Interviewer: The target is diaminohydroxyphosphoribosylaminopyrimidine deaminase/5-amino-6-(5-phosphoribosylamino)uracil reductase from Actinomycetes, with this sequence: MSGPTGADRRWLNAAIELSRHSPPAPDRYAVGALVVGGDGTVLATGYTGEADPRDHAEEAALAKLAGRSGPDLSHATIYSSLEPCTTRASRLASCTGLILAAGIRRVVLALREPLVFADCHGVETLRRGGVEVVEIGDLAPSVRRINAHVLDDRRRPPDGAAG

The starting nanobody, numbered sequentially along its chain, is: QVQLVESGGGVVQPGRSLRLSCAASGSVSNILITGWYRQAPGKQRELVASILVSDDRTNYADSVKGRFTISRDNSKNTMYLQMNSLKPEDTAVYYCYALQFVEDESGPIGLEFYWGQGTQVTVSS

Structure prediction before any mutation:
Amino acid sequence: MSGPTGADRRWLNAAIELSRHSPPAPDRYAVGALVVGGDGTVLATGYTGEADPRDHAEEAALAKLAGRSGPDLSHATIYSSLEPCTTRASRLASCTGLILAAGIRRVVLALREPLVFADCHGVETLRRGGVEVVEIGDLAPSVRRINAHVLDDRRRPPDGAAG
Amino acid sequence: QVQLVESGGGVVQPGRSLRLSCAASGSVSNILITGWYRQAPGKQRELVASILVSDDRTNYADSVKGRFTISRDNSKNTMYLQMNSLKPEDTAVYYCYALQFVEDESGPIGLEFYWGQGTQVTVSS
């Protein structure tokens, strides 16, 4: 199935609401994520900085499902308020890498990452890996407001940011 | 599922304070987030403040930071919004809400927003 459903919108709104509780930090986005099984069961939730100050929302959610007895995620959808990252300075695996490795085949998001810190290619990377990516762009303004601390106060050294 | 009832709204002059209450009843377990939204006439409903229930972490809209305080009294299943230094732009219907896991016999299967009826706050000179 392509395109967003009413359930997709509901779950993405829940992910957005969860993101509001990410600890504020000037150098990272506040992101919320839900992993939902094919039968509609919410399998895990996560938000930026949940257990570790450096956690991304997707990482936090997926870590709760790790292990041999973890559920089959091939029919799951991950809902993320912001486009999953493709690079991480503090971790070996990106959120897009974790989603692909988990076998998740569908991602729903509200906001593609603006070009603030680095060029993010999460949507393109996921699609090349065979993942359906659904964008519910009319929810993006809420995500921008939640992330005003990055988007409005963006630390762009005049010369360093240009180089 | 949870049922929510607000109280404490009213008409006040700018600079004054009000305290809103939100009493929760019914099934009050498995609430992930609870808080307050408001809606001024002709505008979209907007967040005011919320609490992540697991660790009582609070979040506030920029327009109310430093003036409003959200809190809970778990012994009474009641949430409060203390509104200080009220301004005309705070005029709105205030709704409490809960984001709650909806369970059946198979365990958590959904996540739903539940809303109170709303209480009017009017700030005018």
């Amino acid at each position: 199935m392509s395109g967003p459903t009413g359930a997709d919108r509901r779950w993405l709104n829940a992910a957005i609401e969860l993101s509001r509780h990410s600890p504020p930090a000037p150098d990272r986005y506040a992101v919320g994520a839900l992993v939902v099984g094919g039968d509609g069961t919410v399998l895990a939730t996560g938000y930026t900085g949940e257990a570790d100050p450096r956690d991304h929302a997707e990482e936090a959610a997926l870590a709760k499902l790790a292990g041999r007895s973890g559920p089959d995620l091939s029919h799951a959808t991950i809902y993320s308020s912001l486009e999953p990252c493709t690079t991480r300075a503090s971790r070996l695996a990106s959120c897009t890498g974790l989603i692909l490795a988990a076998g998740i085949r569908r991602v729903v998001l509200a906001l593609r990452e603006p070009l603030v810190f680095a060029d993010c290619h999460g949507v393109e990377t996921l699609r090349r890996g065979g993942v359906e990516v659904v964008e519910i762009g009319d929810l993006a303004p809420s995500v921008r407001r939640i992330n005003a601390h990055v988007l409005d106060d963006r630390r762009r050294p005049p010369d360093g940011a240009a180089g | 599922q949870v049922q929510l009832v607000e109280s404490g709204g009213g008409v006040v002059q700018p600079g004054r304070s009000l305290r809103l209450s939100c009493a929760a009843s019914g099934s009050v377990s498995n609430i992930l987030i609870t808080g307050w939204y408001r809606q001024a006439p002709g505008k979209q409903r907007e967040l005011v403040a919320s609490i992540l229930v697991s660790d009582d972490r609070t979040n506030y809209a920029d327009s109310v930071k430093g003036r409003f305080t959200i809190s809970r009294d778990n012994s009474k299943n009641t949430m409060y919004l203390q509104m200080n230094s009220l301004k005309p732009e705070d005029t709105a219907v205030y709704y409490c809400y809960a984001l709650q896991f909806v369970e059946d016999e198979s365990g958590p299967i959904g996540l739903e927003f539940y809303w109170g009826q709303g209480t009017q706050v009017t700030v005018s000179s």

Designer: All structures and binding effects here are computed, and none is measured.

Interviewer: What does L52I do in the nanobody's CDR2?

Designer: It comes out behind the starting design, our reference, in the prediction. Isoleucine keeps the hydrophobic character but branches closer to the backbone. Neither design has a reliable placement on the target, so contacts cannot explain the difference.

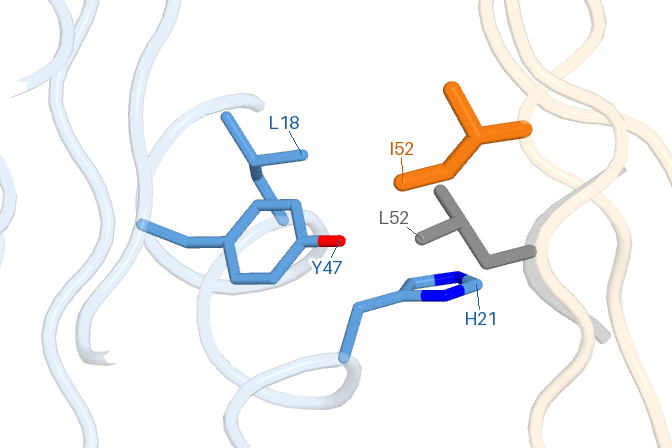
L52I near target L18, H21 and Y47, with the old side chain gray, the new one orange and target residues blue. Only one of the repeated predictions is pictured each time, with dashes for its possible hydrogen bonds; only those that persist from model to model count as bonds in the text.

Interviewer: How about T58N in CDR2 with E112D in CDR3?

Designer: That pair is expected to hurt. One mutation exchanges a hydroxyl for an amide, and the other shortens an acidic side chain. The binding mode stays uncertain, leaving no structural explanation.

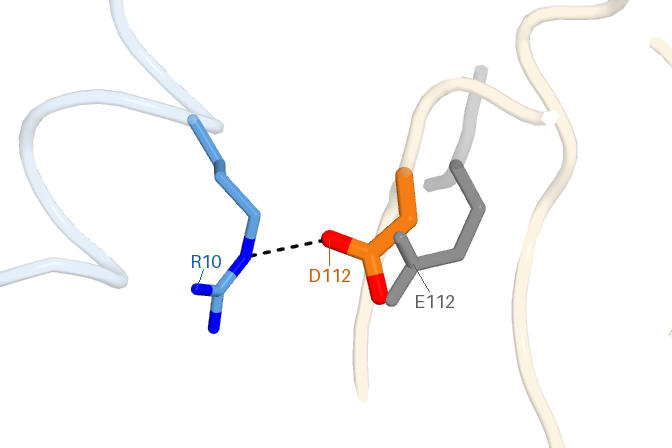
E112D with target R10.

Interviewer: And R57N in CDR2 with P108N in CDR3?

Designer: This mutant is far more likely to bind, by the model, and becomes the reference. A defined interface now appears. The binder's N57 hydrogen-bonds to target H21, through backbone as well as side chain. Its N108 rests against target D39 and hydrogen-bonds to that residue's backbone and to T41. Short amides can both donate and accept hydrogen bonds, which seems to suit these sites, though I cannot divide the credit.

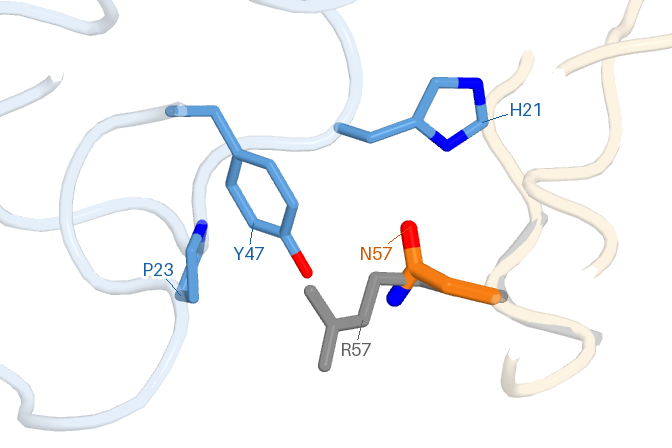
R57N with target H21, P23 and Y47.

Interviewer: What happens with I33R in CDR1 plus N57Y?

Designer: They are predicted to be strongly deleterious, and the nanobody loses its defined placement. In the reference, I33 lies against E17 and L18 on a target helix. Arginine puts a long, charged group at that nonpolar contact, while tyrosine replaces the amide facing target H21 with a bulky ring. Either could be responsible.

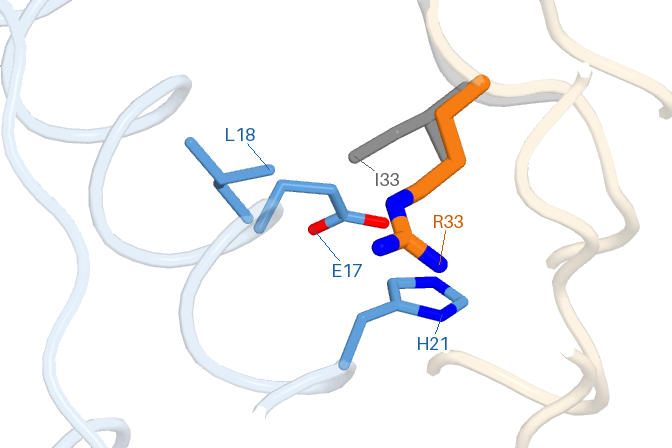
I33R, overlaid on the earlier design's pose, with target E17, L18 and H21.

Interviewer: What about F101W in CDR3?

Designer: It falls far behind in the prediction. The binder's F101 sits against target V42, a natural hydrophobic pairing, whereas the tryptophan mutant has no dependable binding mode. Both side chains are aromatic, and the contacts do not explain so large a loss.

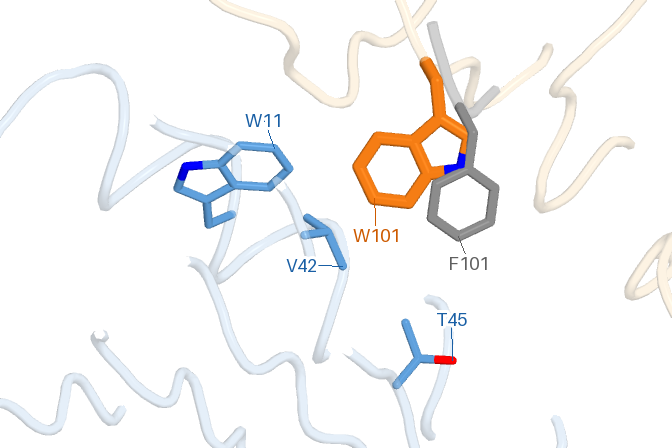
F101W with target W11, V42 and T45.

Interviewer: And F101Y together with N108K?

Designer: Binding is less likely, by the model. Y101 only grazes target V42 and T45, where phenylalanine made firm contact with V42. K108 keeps the hydrogen bond to the target's D39 backbone and lies along D39, G40 and T41, but loses the hydrogen bond to T41. Both the looser packing and the missing bond may contribute.

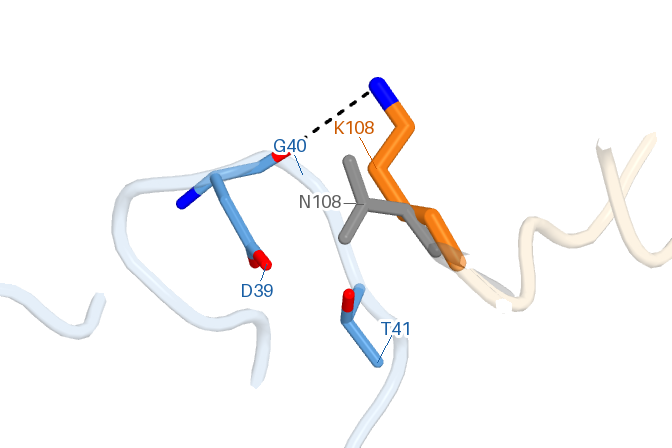
N108K with target D39, G40 and T41.

Interviewer: How does F101Q fare?

Designer: It is expected to hurt badly. A flexible, polar amide replaces the ring against target V42, and no clear placement remains. I infer that this spot prefers a nonpolar surface, although tryptophan shows that a ring is no guarantee.

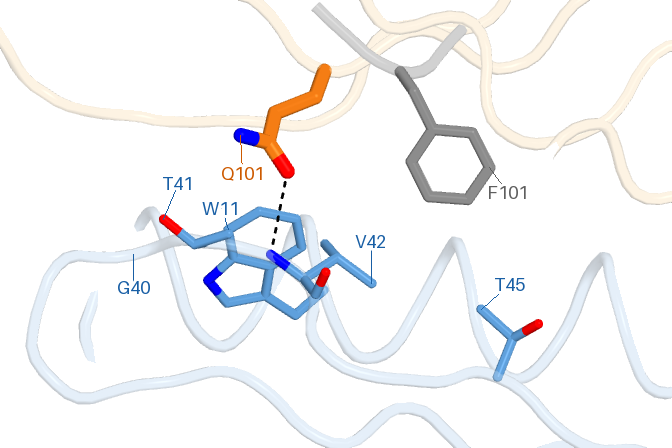
F101Q with target W11, G40, T41, V42 and T45.

Interviewer: What does G110A do in CDR3?

Designer: The prediction puts it well behind the reference. Glycine and alanine both just brush target G40 and V42, so the added methyl gains no visible interaction. It may restrict the loop without compensation, but the contacts alone do not account for the drop.

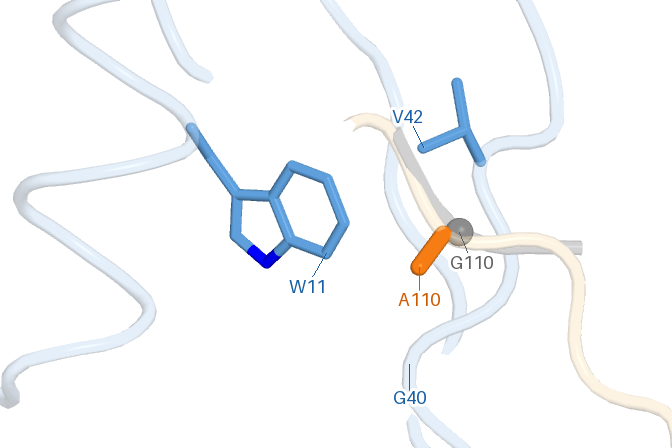
G110A with target W11, G40 and V42.

Interviewer: What of I51F in CDR2 with L99Q in CDR3?

Designer: The combination is predicted to be highly deleterious, with no settled binding mode. The binder's I51 has only a glancing contact with target H21, while L99 covers target A14. Glutamine may be a poor partner for that small nonpolar patch, or the larger phenylalanine may disturb the nanobody's own packing.

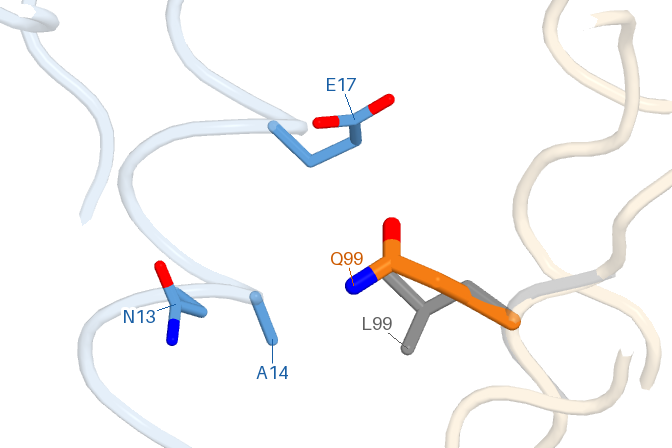
L99Q, overlaid on the earlier design's pose, with target N13, A14 and E17.

Interviewer: And Y97L with L99T, both in CDR3?

Designer: This mutant is much less likely to bind, by the model, and its position on the target becomes uncertain. The binder's Y97 leans on target E17 and hydrogen-bonds to it, but leucine has no hydroxyl to offer. Threonine at 99 has less nonpolar reach toward target A14. Both losses are plausible causes.

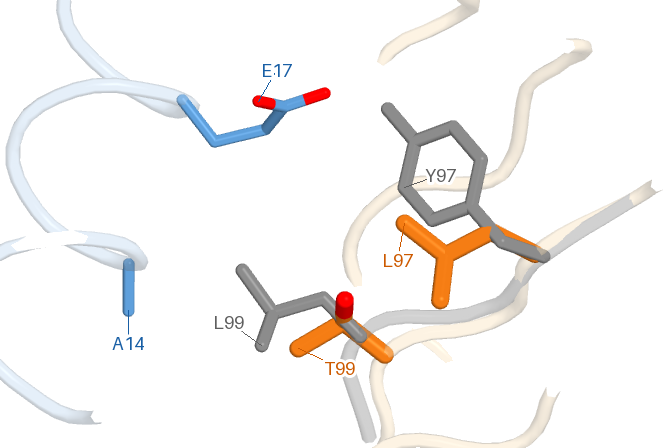
L99T and Y97L, overlaid on the earlier design's pose, with target A14 and E17.

Interviewer: What happens with I33T in CDR1 and I109A in CDR3?

Designer: Together they are expected to do considerable harm, and the defined interface disappears. Threonine offers less hydrophobic surface to target E17 and L18. The binder's I109 hydrogen-bonds to target V42 backbone to backbone. Alanine could still do that, so any effect there may be indirect, through the loop's shape.

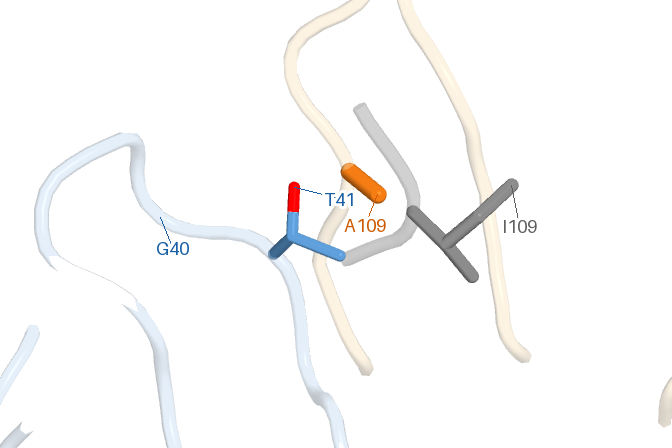
I109A, overlaid on the earlier design's pose, with target G40 and T41.

Interviewer: How about D55K in CDR2 combined with F101W?

Designer: It comes out ahead in the prediction and becomes the reference. W101 spreads across target V42 and T45, where phenylalanine covered only V42. D55 grazed target Y47, and K55 also approaches target E50. Meanwhile, the binder's L111 loses its contacts with target A14 and L34.

Since F101W alone does so poorly on the same background, D55K makes the difference between those mutants. A positive charge may suit the neighborhood of E50 better than a negative one, though no salt bridge appears. D55K is not examined alone, so the tryptophan's own contribution is uncertain.

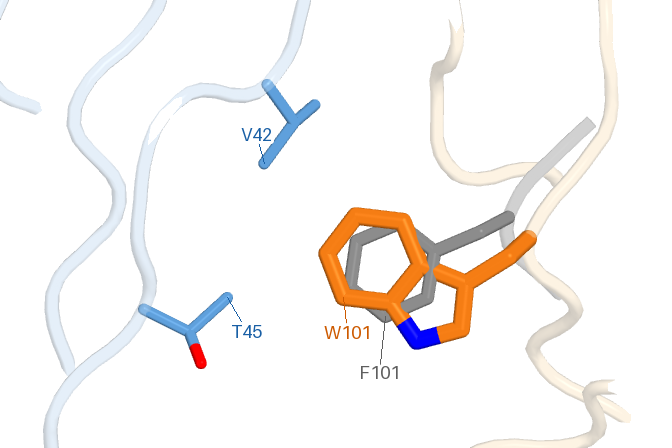
F101W with target V42 and T45.

Interviewer: What does G110T do?

Designer: It is predicted to be beneficial, and we carry it forward. Glycine only skimmed target W11 and V42, but threonine hydrogen-bonds to W11 and to the backbone of target G40. Elsewhere, the binder's L111 regains target L34, its L32 meets L18, and its E112 meets R10. The hydroxyl probably anchors the loop in a way alanine's methyl cannot, although the alanine mutant has a different background.

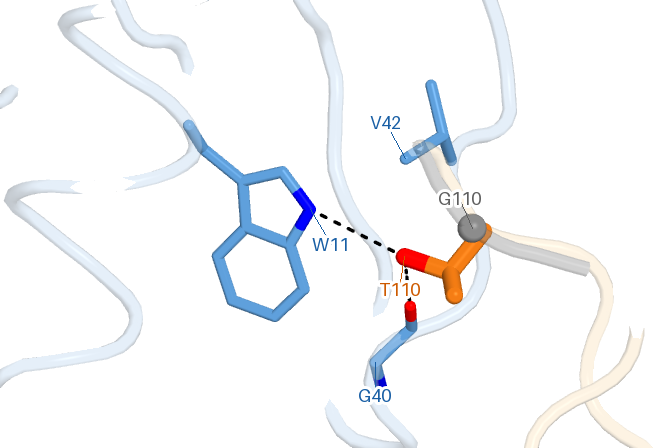
G110T with target W11, G40 and V42.

Interviewer: And L52S with N108S?

Designer: They leave the design far behind in the prediction, without a reliable placement. The binder's L52 nestles against the rings of target H21 and Y47, and serine removes most of that nonpolar surface. At 108, serine may be too short to reproduce asparagine's interactions with target D39 and T41. I cannot separate the effects.

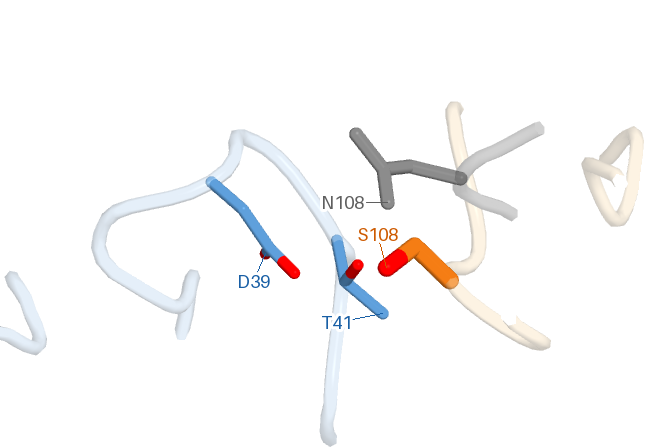
N108S, overlaid on the earlier design's pose, with target D39 and T41.

Interviewer: What about L52E and N59D in CDR2?

Designer: Binding becomes far less likely, by the model, and again there is no clear binding mode. The binder's N59 lies against target R20, so aspartate might seem a good match. Any such benefit fails to rescue this mutant, perhaps because glutamate puts a charge where leucine met target H21 and Y47.

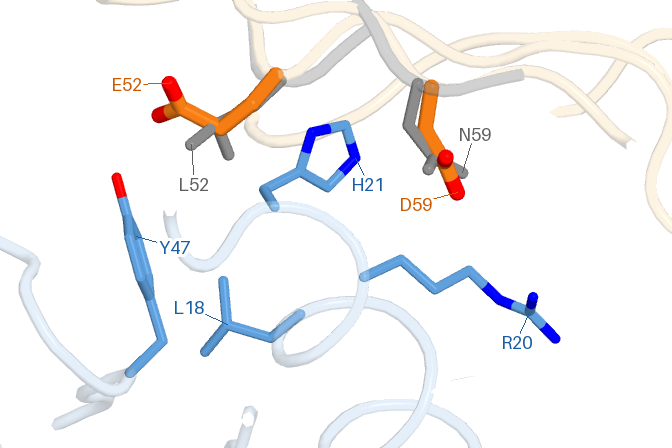
L52E and N59D with target L18, R20, H21 and Y47.

Interviewer: How do Q100K and N108R fare in CDR3?

Designer: They are expected to hurt. Position 100 makes no lasting target contact with either side chain. R108 still touches target D39 and bonds to its backbone, but gives up both packing and hydrogen bonding with T41. The binder's L32 also loses target L18. As with lysine, a long basic side chain seems to serve T41 less well, though neither is examined alone.

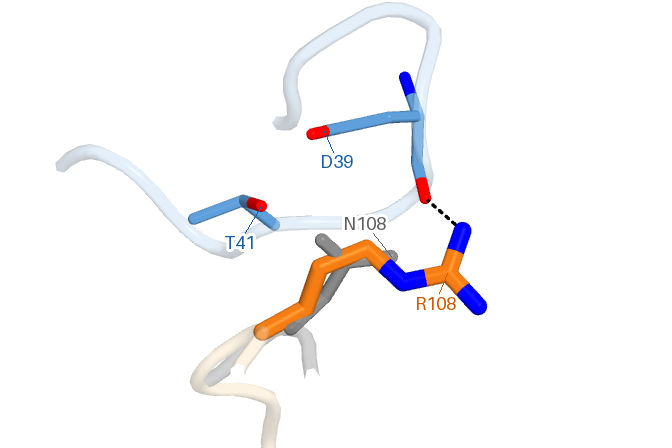
N108R with target D39 and T41.

Interviewer: Which design is best overall?

Designer: The one carrying D55K, R57N, F101W, P108N and G110T. It comes out far ahead of the start, with a confidently predicted interface: QVQLVESGGGVVQPGRSLRLSCAASGSVSNILITGWYRQAPGKQRELVASILVSKDNTNYADSVKGRFTISRDNSKNTMYLQMNSLKPEDTAVYYCYALQWVEDESGNITLEFYWGQGTQVTVSS

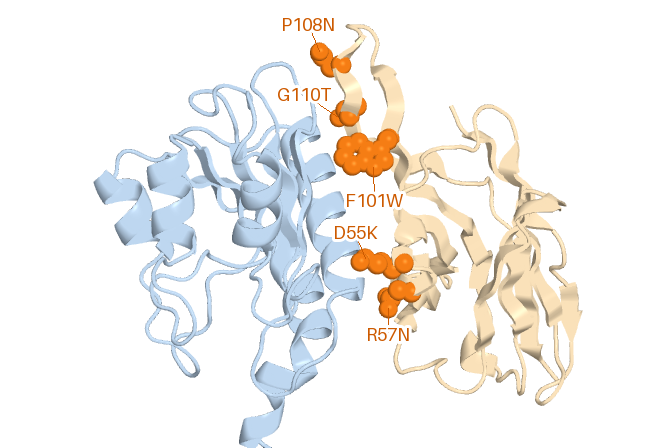
The whole final complex, with the target pale blue, the binder pale orange and side chains that differ from the start as orange spheres.

Interviewer: What does this target want from a binder?

Designer: Along the target's helix, the predictions favor hydrophobic cover: binder L32 and I33 at L18, L99 and F113 at A14, and L52 against H21 and nearby Y47. Polar partners surround these, with binder Y37 and Y97 bonding to E17, Y37 also to R20, S50 and N57 to H21, and E112 forming a salt bridge with R10. Several of these positions are never varied, so their roles rest on the modelled structure.

At the target's D39 to V42 loop, the predictions favor compact hydrogen-bonding side chains, namely binder N108 and T110, alongside backbone pairing from I109. Binder W101 and L111 cover V42, with tryptophan favored only in the company of K55.

They disfavor glutamine at binder position 101 and alanine at 110. With less certainty, because the mutations come in pairs, they also argue against polar or charged replacements at 33, 52 and 99, and against long basic side chains at 108.